# Remodelling a nanobody against an endonuclease/exonuclease/phosphatase family protein

The target is an endonuclease/exonuclease/phosphatase family protein from a Deltaproteobacteria bacterium.

Target sequence: MKLLRVLTYNIQFGRGMDRVIDLDRIAAAIRPFDPDALALQEVDIHRARSGFCDQAQYLADKLGLALEFSTAIENGTERCGNATLTKLPILATRHVRLPRRTPISEPRTALLTRLAWGDTELDLINTHLTDALGMAERQSQVEEVLAAVGDRRTIVCGDLNCTPLSRPFRTLARQLRPIASPRSWPSTLPLIPLDHILIAGDLRVVRSGLWRGPGVRRASDHAPVFAELERGTAPGAVAA

Starting nanobody, numbered sequentially rather than by an antibody scheme: EVQLVESGGGLVQAGGSLRLSCVASGITIDDRLLAWYRQPPGNERDWVATIFEGYILYADSVKGRFTVSRDNAKNTLYLQMNSLEPEDTATYYCWDKYYDIWGQGTLVTVSS

Computed backbone of the complex, before any changes:
């Protein structure tokens, strides 16, 4: 049985802790992990703040991975959102607009990608929950993410902007198994667990935690979080 | 308009204590990621402490001497500074991660 290697990474539109935008540094941090599926958040396409680069396509080309992108923010040709990159065959995609409580909060989305994995399939949900205006909006967004979870193997991951102590996280945990919630922010001195991986269905965790690849302390303000999974019936394995 | 206003700085002798306040307006401080930073004269800002959703973390240089707390009713973040040393001399700032905003700072001078 081949392991499924999943990485989630808020890349802060490629801006590192030195305030320099450097997508090659992001790719270099990811490459040694060799992910089967990569969930990126805060990815810019043609935005002025990041030099009008299509960051999703740039990283997909650098890593040799197929790309799906879900737009959260759109202004003309400018976009910001979530990118799912994978070497697995993509069978379907679904974009879920997440609820907002006020018109001033930043729009958010969840990107569901159905992937072929050997002779079976799974859903990967890549999301970036709201970071503004308290817990109520995030709670509504979590409920919408859960409504999108079907009855197949599912991985929910991303920057959830909340810790395991929060109500939105505990709502997820009633229906999903949290398997990785390391302290992921700030990347130079990881103190707060903001980035998570949760699973449902016939999946078994072999390893999970904070990815300690080259340059991860500086490449973004978040560190990447990983899981290595196999098919199985055991509810989440303890990470080492 | 979102604002953070620090106060409570001043001159204190080594070994003394001060409590700094950061009053927020335009946002509520409960469950937000907030931090204290300090800027010694002629130097870059250094991280002091962070509070978010039950996590309270301190720089090694202040651990055991400084305490962060918040009063949600007063929309105020506090930094209690005990056993102050001359190297604690700095302008102290509070910072909100999500809006990336800073207060104007409050100067703390610790004399030997």
């Amino acid at each position: 049985m081949k392991l499924l290697r999943v990485l989630t990474y808020n890349i802060q539109f490629g801006r590192g802790m030195d305030r320099v935008i450097d997508l090659d540094r992001i790719a270099a941090a990811i490459r040694p992990f060799d992910p089967d599926a990569l969930a990126l958040q805060e990815v810019d396409i043609h935005r002025a703040r990041s030099g009008f680069c299509d960051q999703a396509q740039y990283l997909a080309d650098k890593l040799g991975l197929a790309l799906e992108f879900s737009t959260a923010i759109e202004n003309g040709t400018e976009r910001c959102g979530n990118a799912t990159l994978t070497k697995l065959p993509i069978l379907a995609t679904r974009h879920v607009r997440l609820p907002r409580r006020t018109p001033i909060s930043e729009p958010r989305t969840a990107l569901l990608t159905r992937l072929a994995w050997g002779d079976t399939e799974l859903d990967l949900i890549n999301t970036h929950l709201t970071d503004a205006l308290g817990m109520a909006e995030r709670q509504s967004q979590v409920e919408e993410v859960l409504a999108a979870v079907g009855d197949r193997r599912t991985i929910v991951c991303g920057d959830l902007n909340c810790t395991p102590l929060s109500r939105p996280f505990r709502t997820l945990a009633r229906q999903l198994r949290p398997i990785a919630s390391p302290r992921s922010w700030p990347s130079t001195l990881p103190l707060i667990p903001l980035d998570h991986i949760l699973i449902a269905g016939d999946l078994r965790v072999v390893r999970s935690g904070l990815w300690r690849g080259p340059g991860v302390r500086r490449a973004s303000d978040h560190a990447p979080v990983f899981a290595e999974l196999e098919r199985g019936t055991a509810p989440g394995a303890v990470a080492a | 308009e979102v604002q953070l206003v620090e106060s409570g700085g001043g001159l204190v002798q080594a070994g003394g204590s001060l409590r700094l306040s950061c009053v927020a307006s335009g946002i509520t401080i409960d469950d937000r990621l907030l931090a204290w930073y300090r800027q010694p004269p002629g130097n870059e800002r250094d991280w002091v402490a962070t509070i978010f959703e039950g996590y309270i973390l301190y720089a090694d240089s202040v651990k055991g001497r400084f305490t962060v707390s918040r009063d949600n009713a007063k929309n105020t973040l506090y930094l209690q500074m005990n056993s102050l040393e001359p190297e604690d001399t700095a302008t102290y700032y509070c910072w909100d991660k999500y809006y990336d905003i800073w207060g104007q700072g409050t100067l703390v001078t610790v004399s030997s």

Every structure and every conclusion about binding here is computed, not measured.

## Round 1: Glu53Leu

Consider Glu53Leu. Relative to the starting design, the binder's predicted affinity is lowered.

Glu53, in the binder's CDR2 loop, lies against target Cys162 and hydrogen-bonds to target Thr163, including its backbone. The leucine variant cannot be placed on the target with confidence, so its contacts are unknown. A leucine side chain cannot form hydrogen bonds, which suggests that this spot needs a polar group. The starting design remains the running best.

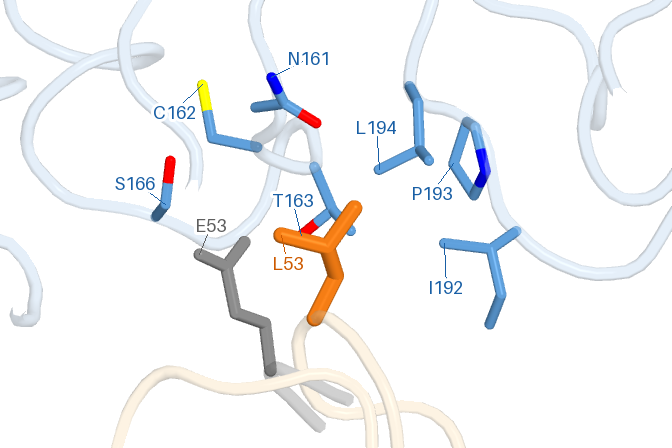
Glu53Leu laid onto the earlier pose near target Cys162 and Thr163, with the old side chain gray, the new one orange and target residues blue. Dashes in these pictures mark polar contacts in a single prediction; only those that persist from model to model count as bonds in the text.

## Round 2: Leu33Glu

Given Leu33Glu, the model expects diminished binding.

Leu33, in CDR1, rests on target Trp185, as do binder Trp95 and Lys97. The variant has no reliable pose. Glutamate probably suits this environment poorly, since burying a carboxylate against an indole ring means shedding water with little in return. Leu33 stays.

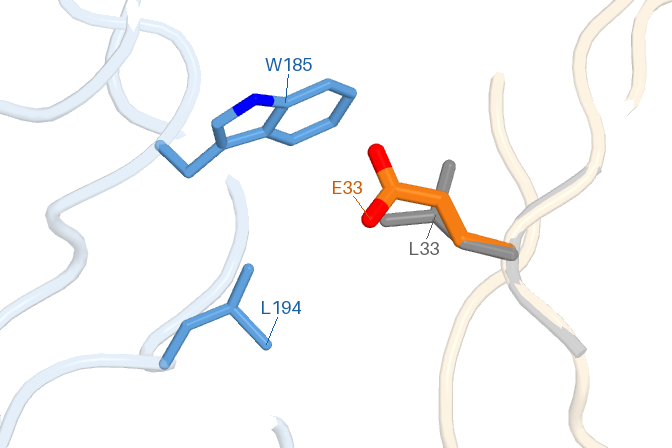
Leu33Glu laid onto the earlier pose, with target Trp185 and Leu194.

## Round 3: Tyr55Ala

Carrying Tyr55Ala, the binder is predicted to bind worse than the running best.

Tyr55, in CDR2, spreads across target Thr163, Leu165, Ile192 and Pro193, a largely nonpolar surface. With alanine, the model no longer settles on a pose. A methyl group covers far less than an aromatic ring, so lost packing is the likely cost. Tyrosine is kept.

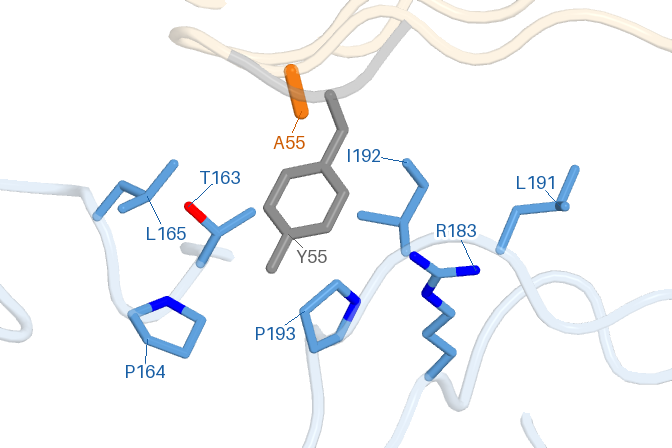
Tyr55Ala beside target Thr163, Leu165, Ile192 and Pro193.

## Round 4: Leu57Val

Consider Leu57Val. Predicted affinity is raised relative to the running best.

Leu57, in CDR2, contacts target Leu191 and Ile192, whereas valine reaches only Leu191. Elsewhere, binder Thr50 now meets Ile192, and the backbone of binder Glu53 gains a hydrogen bond to target Thr163. The shorter side chain may let the loop settle more snugly, so a replacement that gives up a contact can still help its neighbours. This variant becomes the running best.

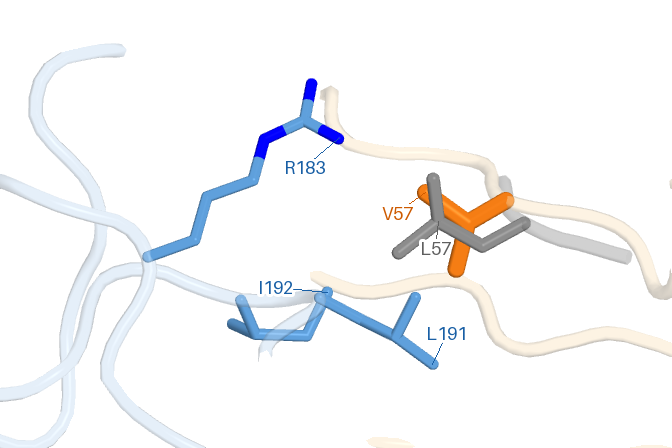
Leu57Val with target Arg183, Leu191 and Ile192.

## Round 5: Tyr55Lys

Given Tyr55Lys, the model expects greatly diminished binding.

In the running best, binder Tyr55 touches target Thr163, Pro164, Leu165, Arg183 and Pro193. The lysine variant yields no trustworthy pose. Like alanine, lysine lacks a flat ring to lay against the prolines. It would also bring a positive charge near Arg183, which may explain the size of the loss. The replacement is dropped.

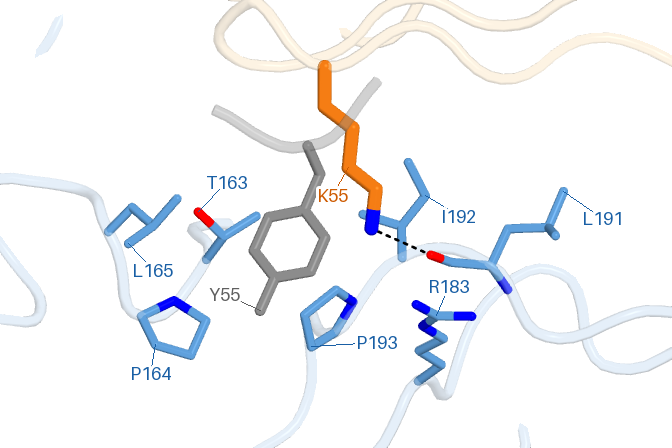
Tyr55Lys among target Pro164, Leu165, Arg183 and Pro193.

## Round 6: Tyr55Trp

Carrying Tyr55Trp, the binder is expected to bind worse than the running best.

Tryptophan offers an aromatic face to the same target patch around Pro164, Leu165 and Pro193, yet its variant cannot be confidently positioned either. Aromatic character alone is apparently not enough. Taken with alanine and lysine, this suggests a site suited to tyrosine's particular size and shape. Tyr55 remains.

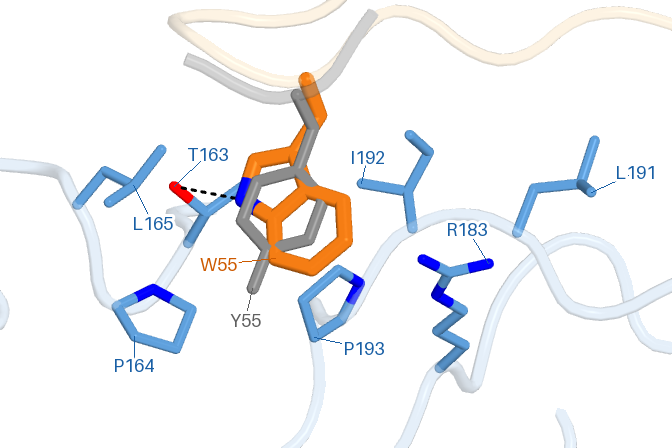
Tyr55Trp with target Thr163, Pro164, Leu165 and Pro193.

## Round 7: Phe52Tyr + Tyr98Val

Consider Phe52Tyr + Tyr98Val. Relative to the running best, predicted affinity is raised substantially.

Phe52, in CDR2, sits among target Asn161, Cys162, Thr163, Ile192 and Leu194. Tyrosine keeps all these contacts except Cys162 and adds a hydrogen bond to the Asn161 backbone. In CDR3, Val98 touches target Asp131 and Ala132, just as Tyr98 does.

A ring that packs against nonpolar residues while its hydroxyl finds a backbone partner is chemically attractive. Still, the replacements arrive together, so neither can be given the credit alone. Both enter the running best.

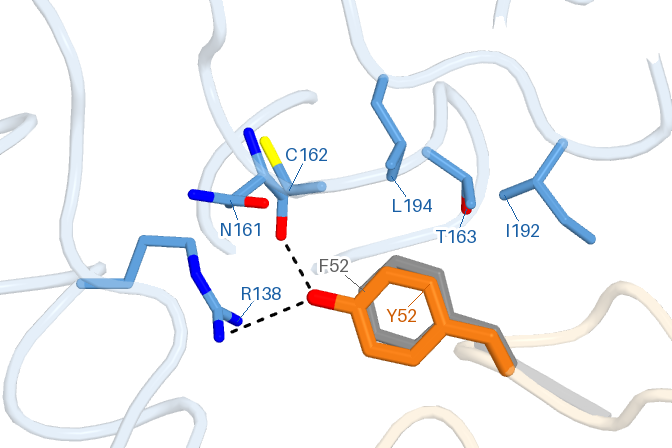
Phe52Tyr with target Asn161, Thr163, Ile192 and Leu194.

## Round 8: Tyr52Pro + Val98Asn

Given Tyr52Pro + Val98Asn, the model expects sharply diminished binding.

No dependable pose emerges. Proline lacks the ring and hydroxyl with which binder Tyr52 engages target Asn161, Ile192 and Leu194, and it constrains the loop's backbone. Asparagine puts a polar amide where binder Val98 meets target Asp131 and Ala132. Either change could contribute, and neither is kept.

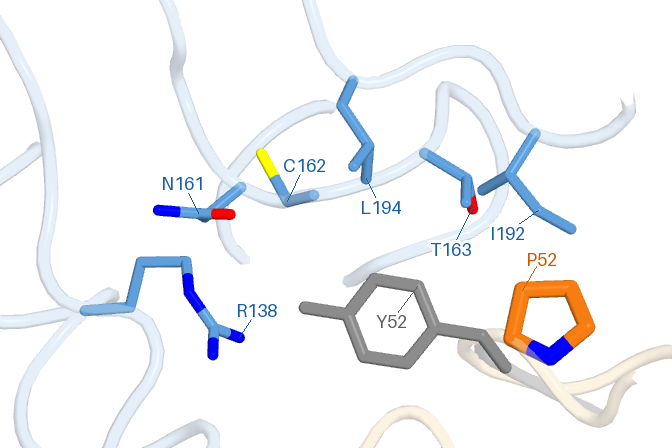
Tyr52Pro laid onto the earlier pose near target Asn161, Ile192 and Leu194.

## Round 9: Tyr52Ile

Carrying Tyr52Ile, the binder is predicted to bind far worse than the running best.

This time binder position 52 changes alone, and the pose again becomes uncertain. Isoleucine is hydrophobic enough for target Ile192 and Leu194, but it is short and branched, with no hydroxyl for the Asn161 backbone. The site seems to need the reach and flatness of an aromatic ring. Tyr52 is retained.

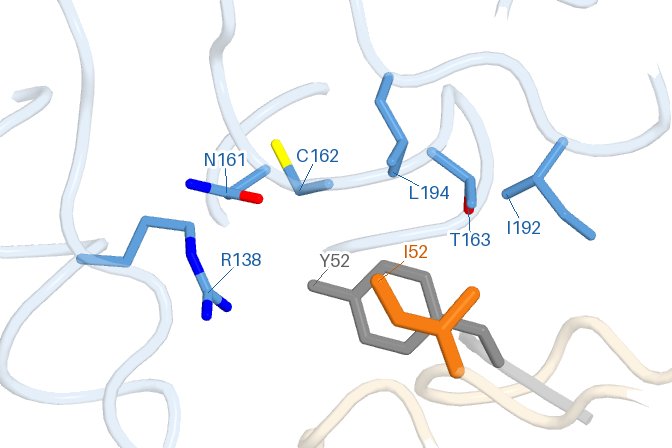
Tyr52Ile beside target Asn161, Thr163, Ile192 and Leu194.

## Round 10: Arg32Phe

Consider Arg32Phe. Predicted affinity falls far below that of the running best.

Arg32, in CDR1, only grazes target Ala132, yet the phenylalanine variant has no convincing pose. The contacts do not explain so large a loss. Arginine might support the loop's shape or help through its charge, but that is conjecture. Arg32 stays.

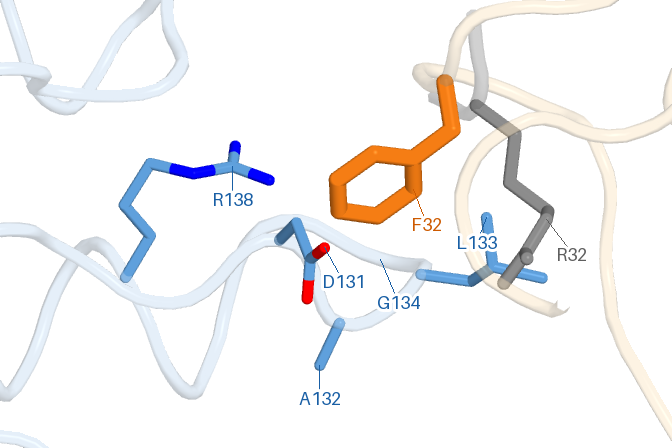
Arg32Phe near target Asp131, Ala132 and Leu133.

## Round 11: Tyr52Asp

Given Tyr52Asp, the model expects much weaker binding.

The variant cannot be reliably placed. Aspartate is polar, but probably too short to reproduce tyrosine's hydrogen bond to target Asn161, and it would set a charge beside target Ile192 and Leu194. As with proline and isoleucine, the aromatic ring is missing. The running best is unchanged.

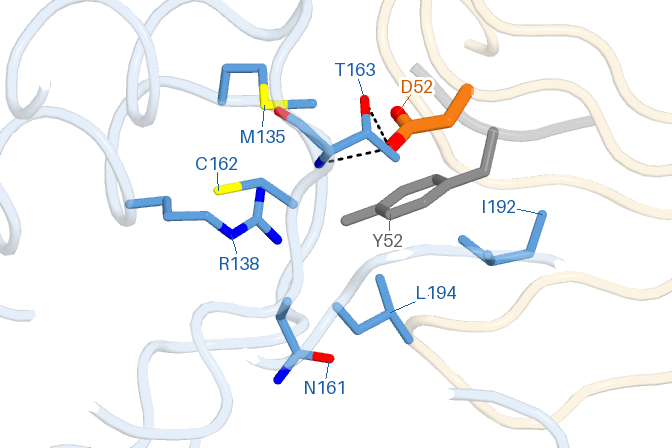
Tyr52Asp with target Asn161, Thr163, Ile192 and Leu194.

## Round 12: Glu53Trp

Carrying Glu53Trp, the binder is expected to bind far worse than the running best.

By now, binder Glu53 forms a salt bridge with target Arg138, contacts Cys162, Thr163 and Ser166, and hydrogen-bonds with Thr163. The tryptophan variant leaves the pose unresolved. A bulky, rigid ring probably cannot follow the path of a slender polar side chain here, a reading that also fits the result with leucine. Tryptophan is not adopted.

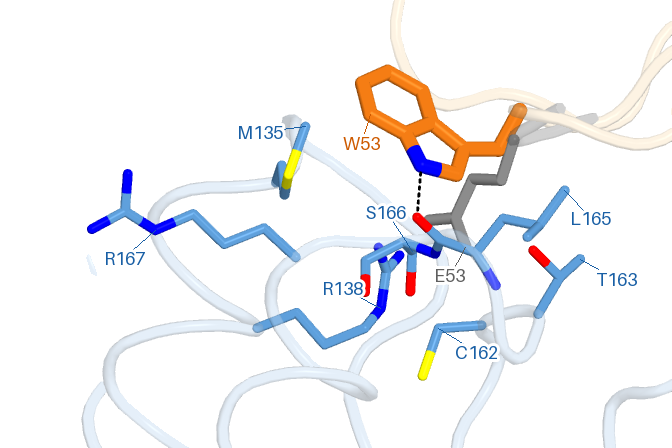
Glu53Trp near target Arg138, Cys162, Thr163 and Ser166.

## Round 13: Asp31Lys + Glu53His

Consider Asp31Lys + Glu53His. Relative to the running best, predicted affinity is lowered steeply.

Asp31, in CDR1, lies against target Met135, while binder Glu53 pairs with target Arg138. The variant gives no firm pose. Together, the replacements remove both negative charges from this region and add a positive one, which Arg138 may repel. Histidine may also fit poorly beside target Thr163. These effects cannot be separated, and both replacements are discarded.

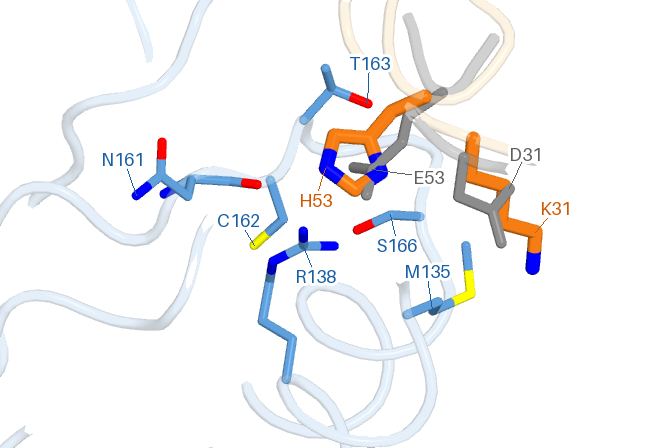
Asp31Lys + Glu53His laid onto the earlier pose, with target Met135, Arg138 and Thr163.

## Round 14: Glu53Gln

Given Glu53Gln, the model expects improved binding.

Glutamine preserves the contacts with target Cys162, Thr163 and Ser166, along with the hydrogen bonds to Thr163. Position 53 loses its salt bridge to target Arg138, but binder Asp31 now forms one with that arginine.

What position 53 seems to need, then, is glutamate's shape and hydrogen-bonding ability more than its charge. Glutamine shares that shape, unlike leucine, tryptophan or histidine. This variant becomes the running best.

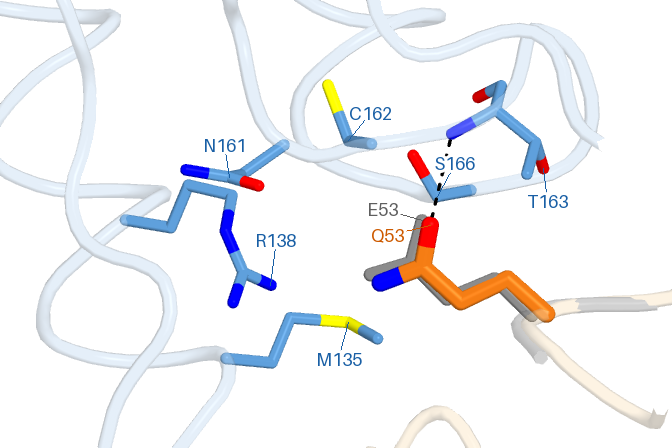
Glu53Gln with target Arg138, Cys162, Thr163 and Ser166.

## Round 15: Asp31Met + Arg32Trp

Carrying Asp31Met + Arg32Trp, the binder is predicted to bind far worse than the running best.

Binder Asp31 now touches target Met135, hydrogen-bonds to its backbone and pairs with Arg138. Binder Arg32 just brushes target Ala132 and Leu133. The variant's placement is uncertain. Methionine cannot form the salt bridge, but an aromatic residue at position 32 has already fared badly alone, so the loss cannot be pinned on either replacement. Neither is carried forward.

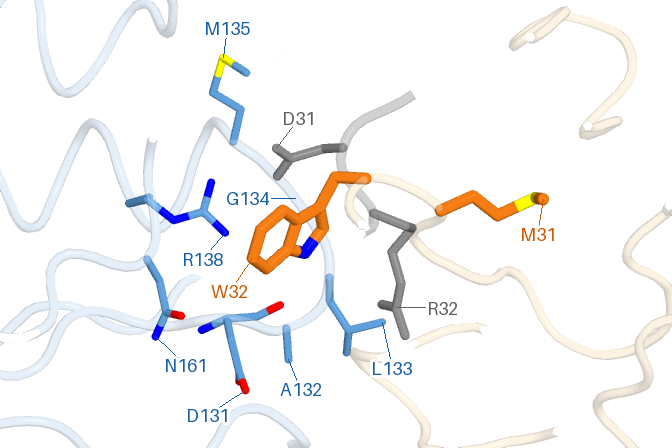
Asp31Met + Arg32Trp laid onto the earlier pose near target Ala132, Leu133, Met135 and Arg138.

## The resulting design

The best design overall comes from round 14 and carries Phe52Tyr + Glu53Gln + Leu57Val + Tyr98Val. It is predicted to bind far better than the starting nanobody, although its modelled interface is only moderately confident.

Final sequence: EVQLVESGGGLVQAGGSLRLSCVASGITIDDRLLAWYRQPPGNERDWVATIYQGYIVYADSVKGRFTVSRDNAKNTLYLQMNSLEPEDTATYYCWDKVYDIWGQGTLVTVSS

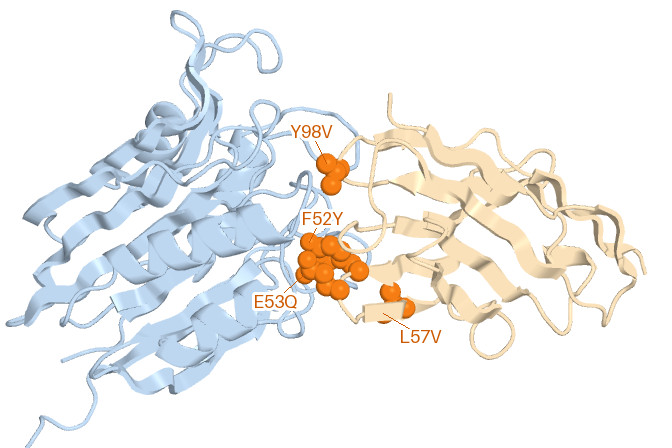
The whole final complex, with the target pale blue, the binder pale orange and the side chains that differ from the start as orange spheres.

## What this target wants from a binder

The predictions favor an interface centred on CDR2, which spans the target loops around Thr163 and Ile192. Binder position 52 does best with tyrosine, packed against target Ile192 and Leu194 and hydrogen-bonded to the Asn161 backbone. Position 53 suits a slender polar side chain, preferably glutamine, beside target Thr163. Position 55 favors tyrosine over target Pro164, Leu165 and Pro193. At position 57, valine is preferred to leucine against target Leu191.

Around this core, the predictions favor nonpolar Leu33 on target Trp185 and an acidic Asp31 facing target Arg138, though position 31 is never varied alone. Val98, against target Asp131 and Ala132, likewise has no isolated test. Binder Trp95 and Lys97 on Trp185, Thr50 on Ile192, and framework Trp47 on Leu189 and Leu191 complete the modelled interface, but no replacements are tried there.

The predictions argue against losing the ring at binder position 52, putting leucine or a bulky ring at 53, exchanging Tyr55 for alanine, lysine or tryptophan, and placing an acidic side chain at 33. They also disfavor an aromatic residue in place of Arg32, however slight its contact with the target appears.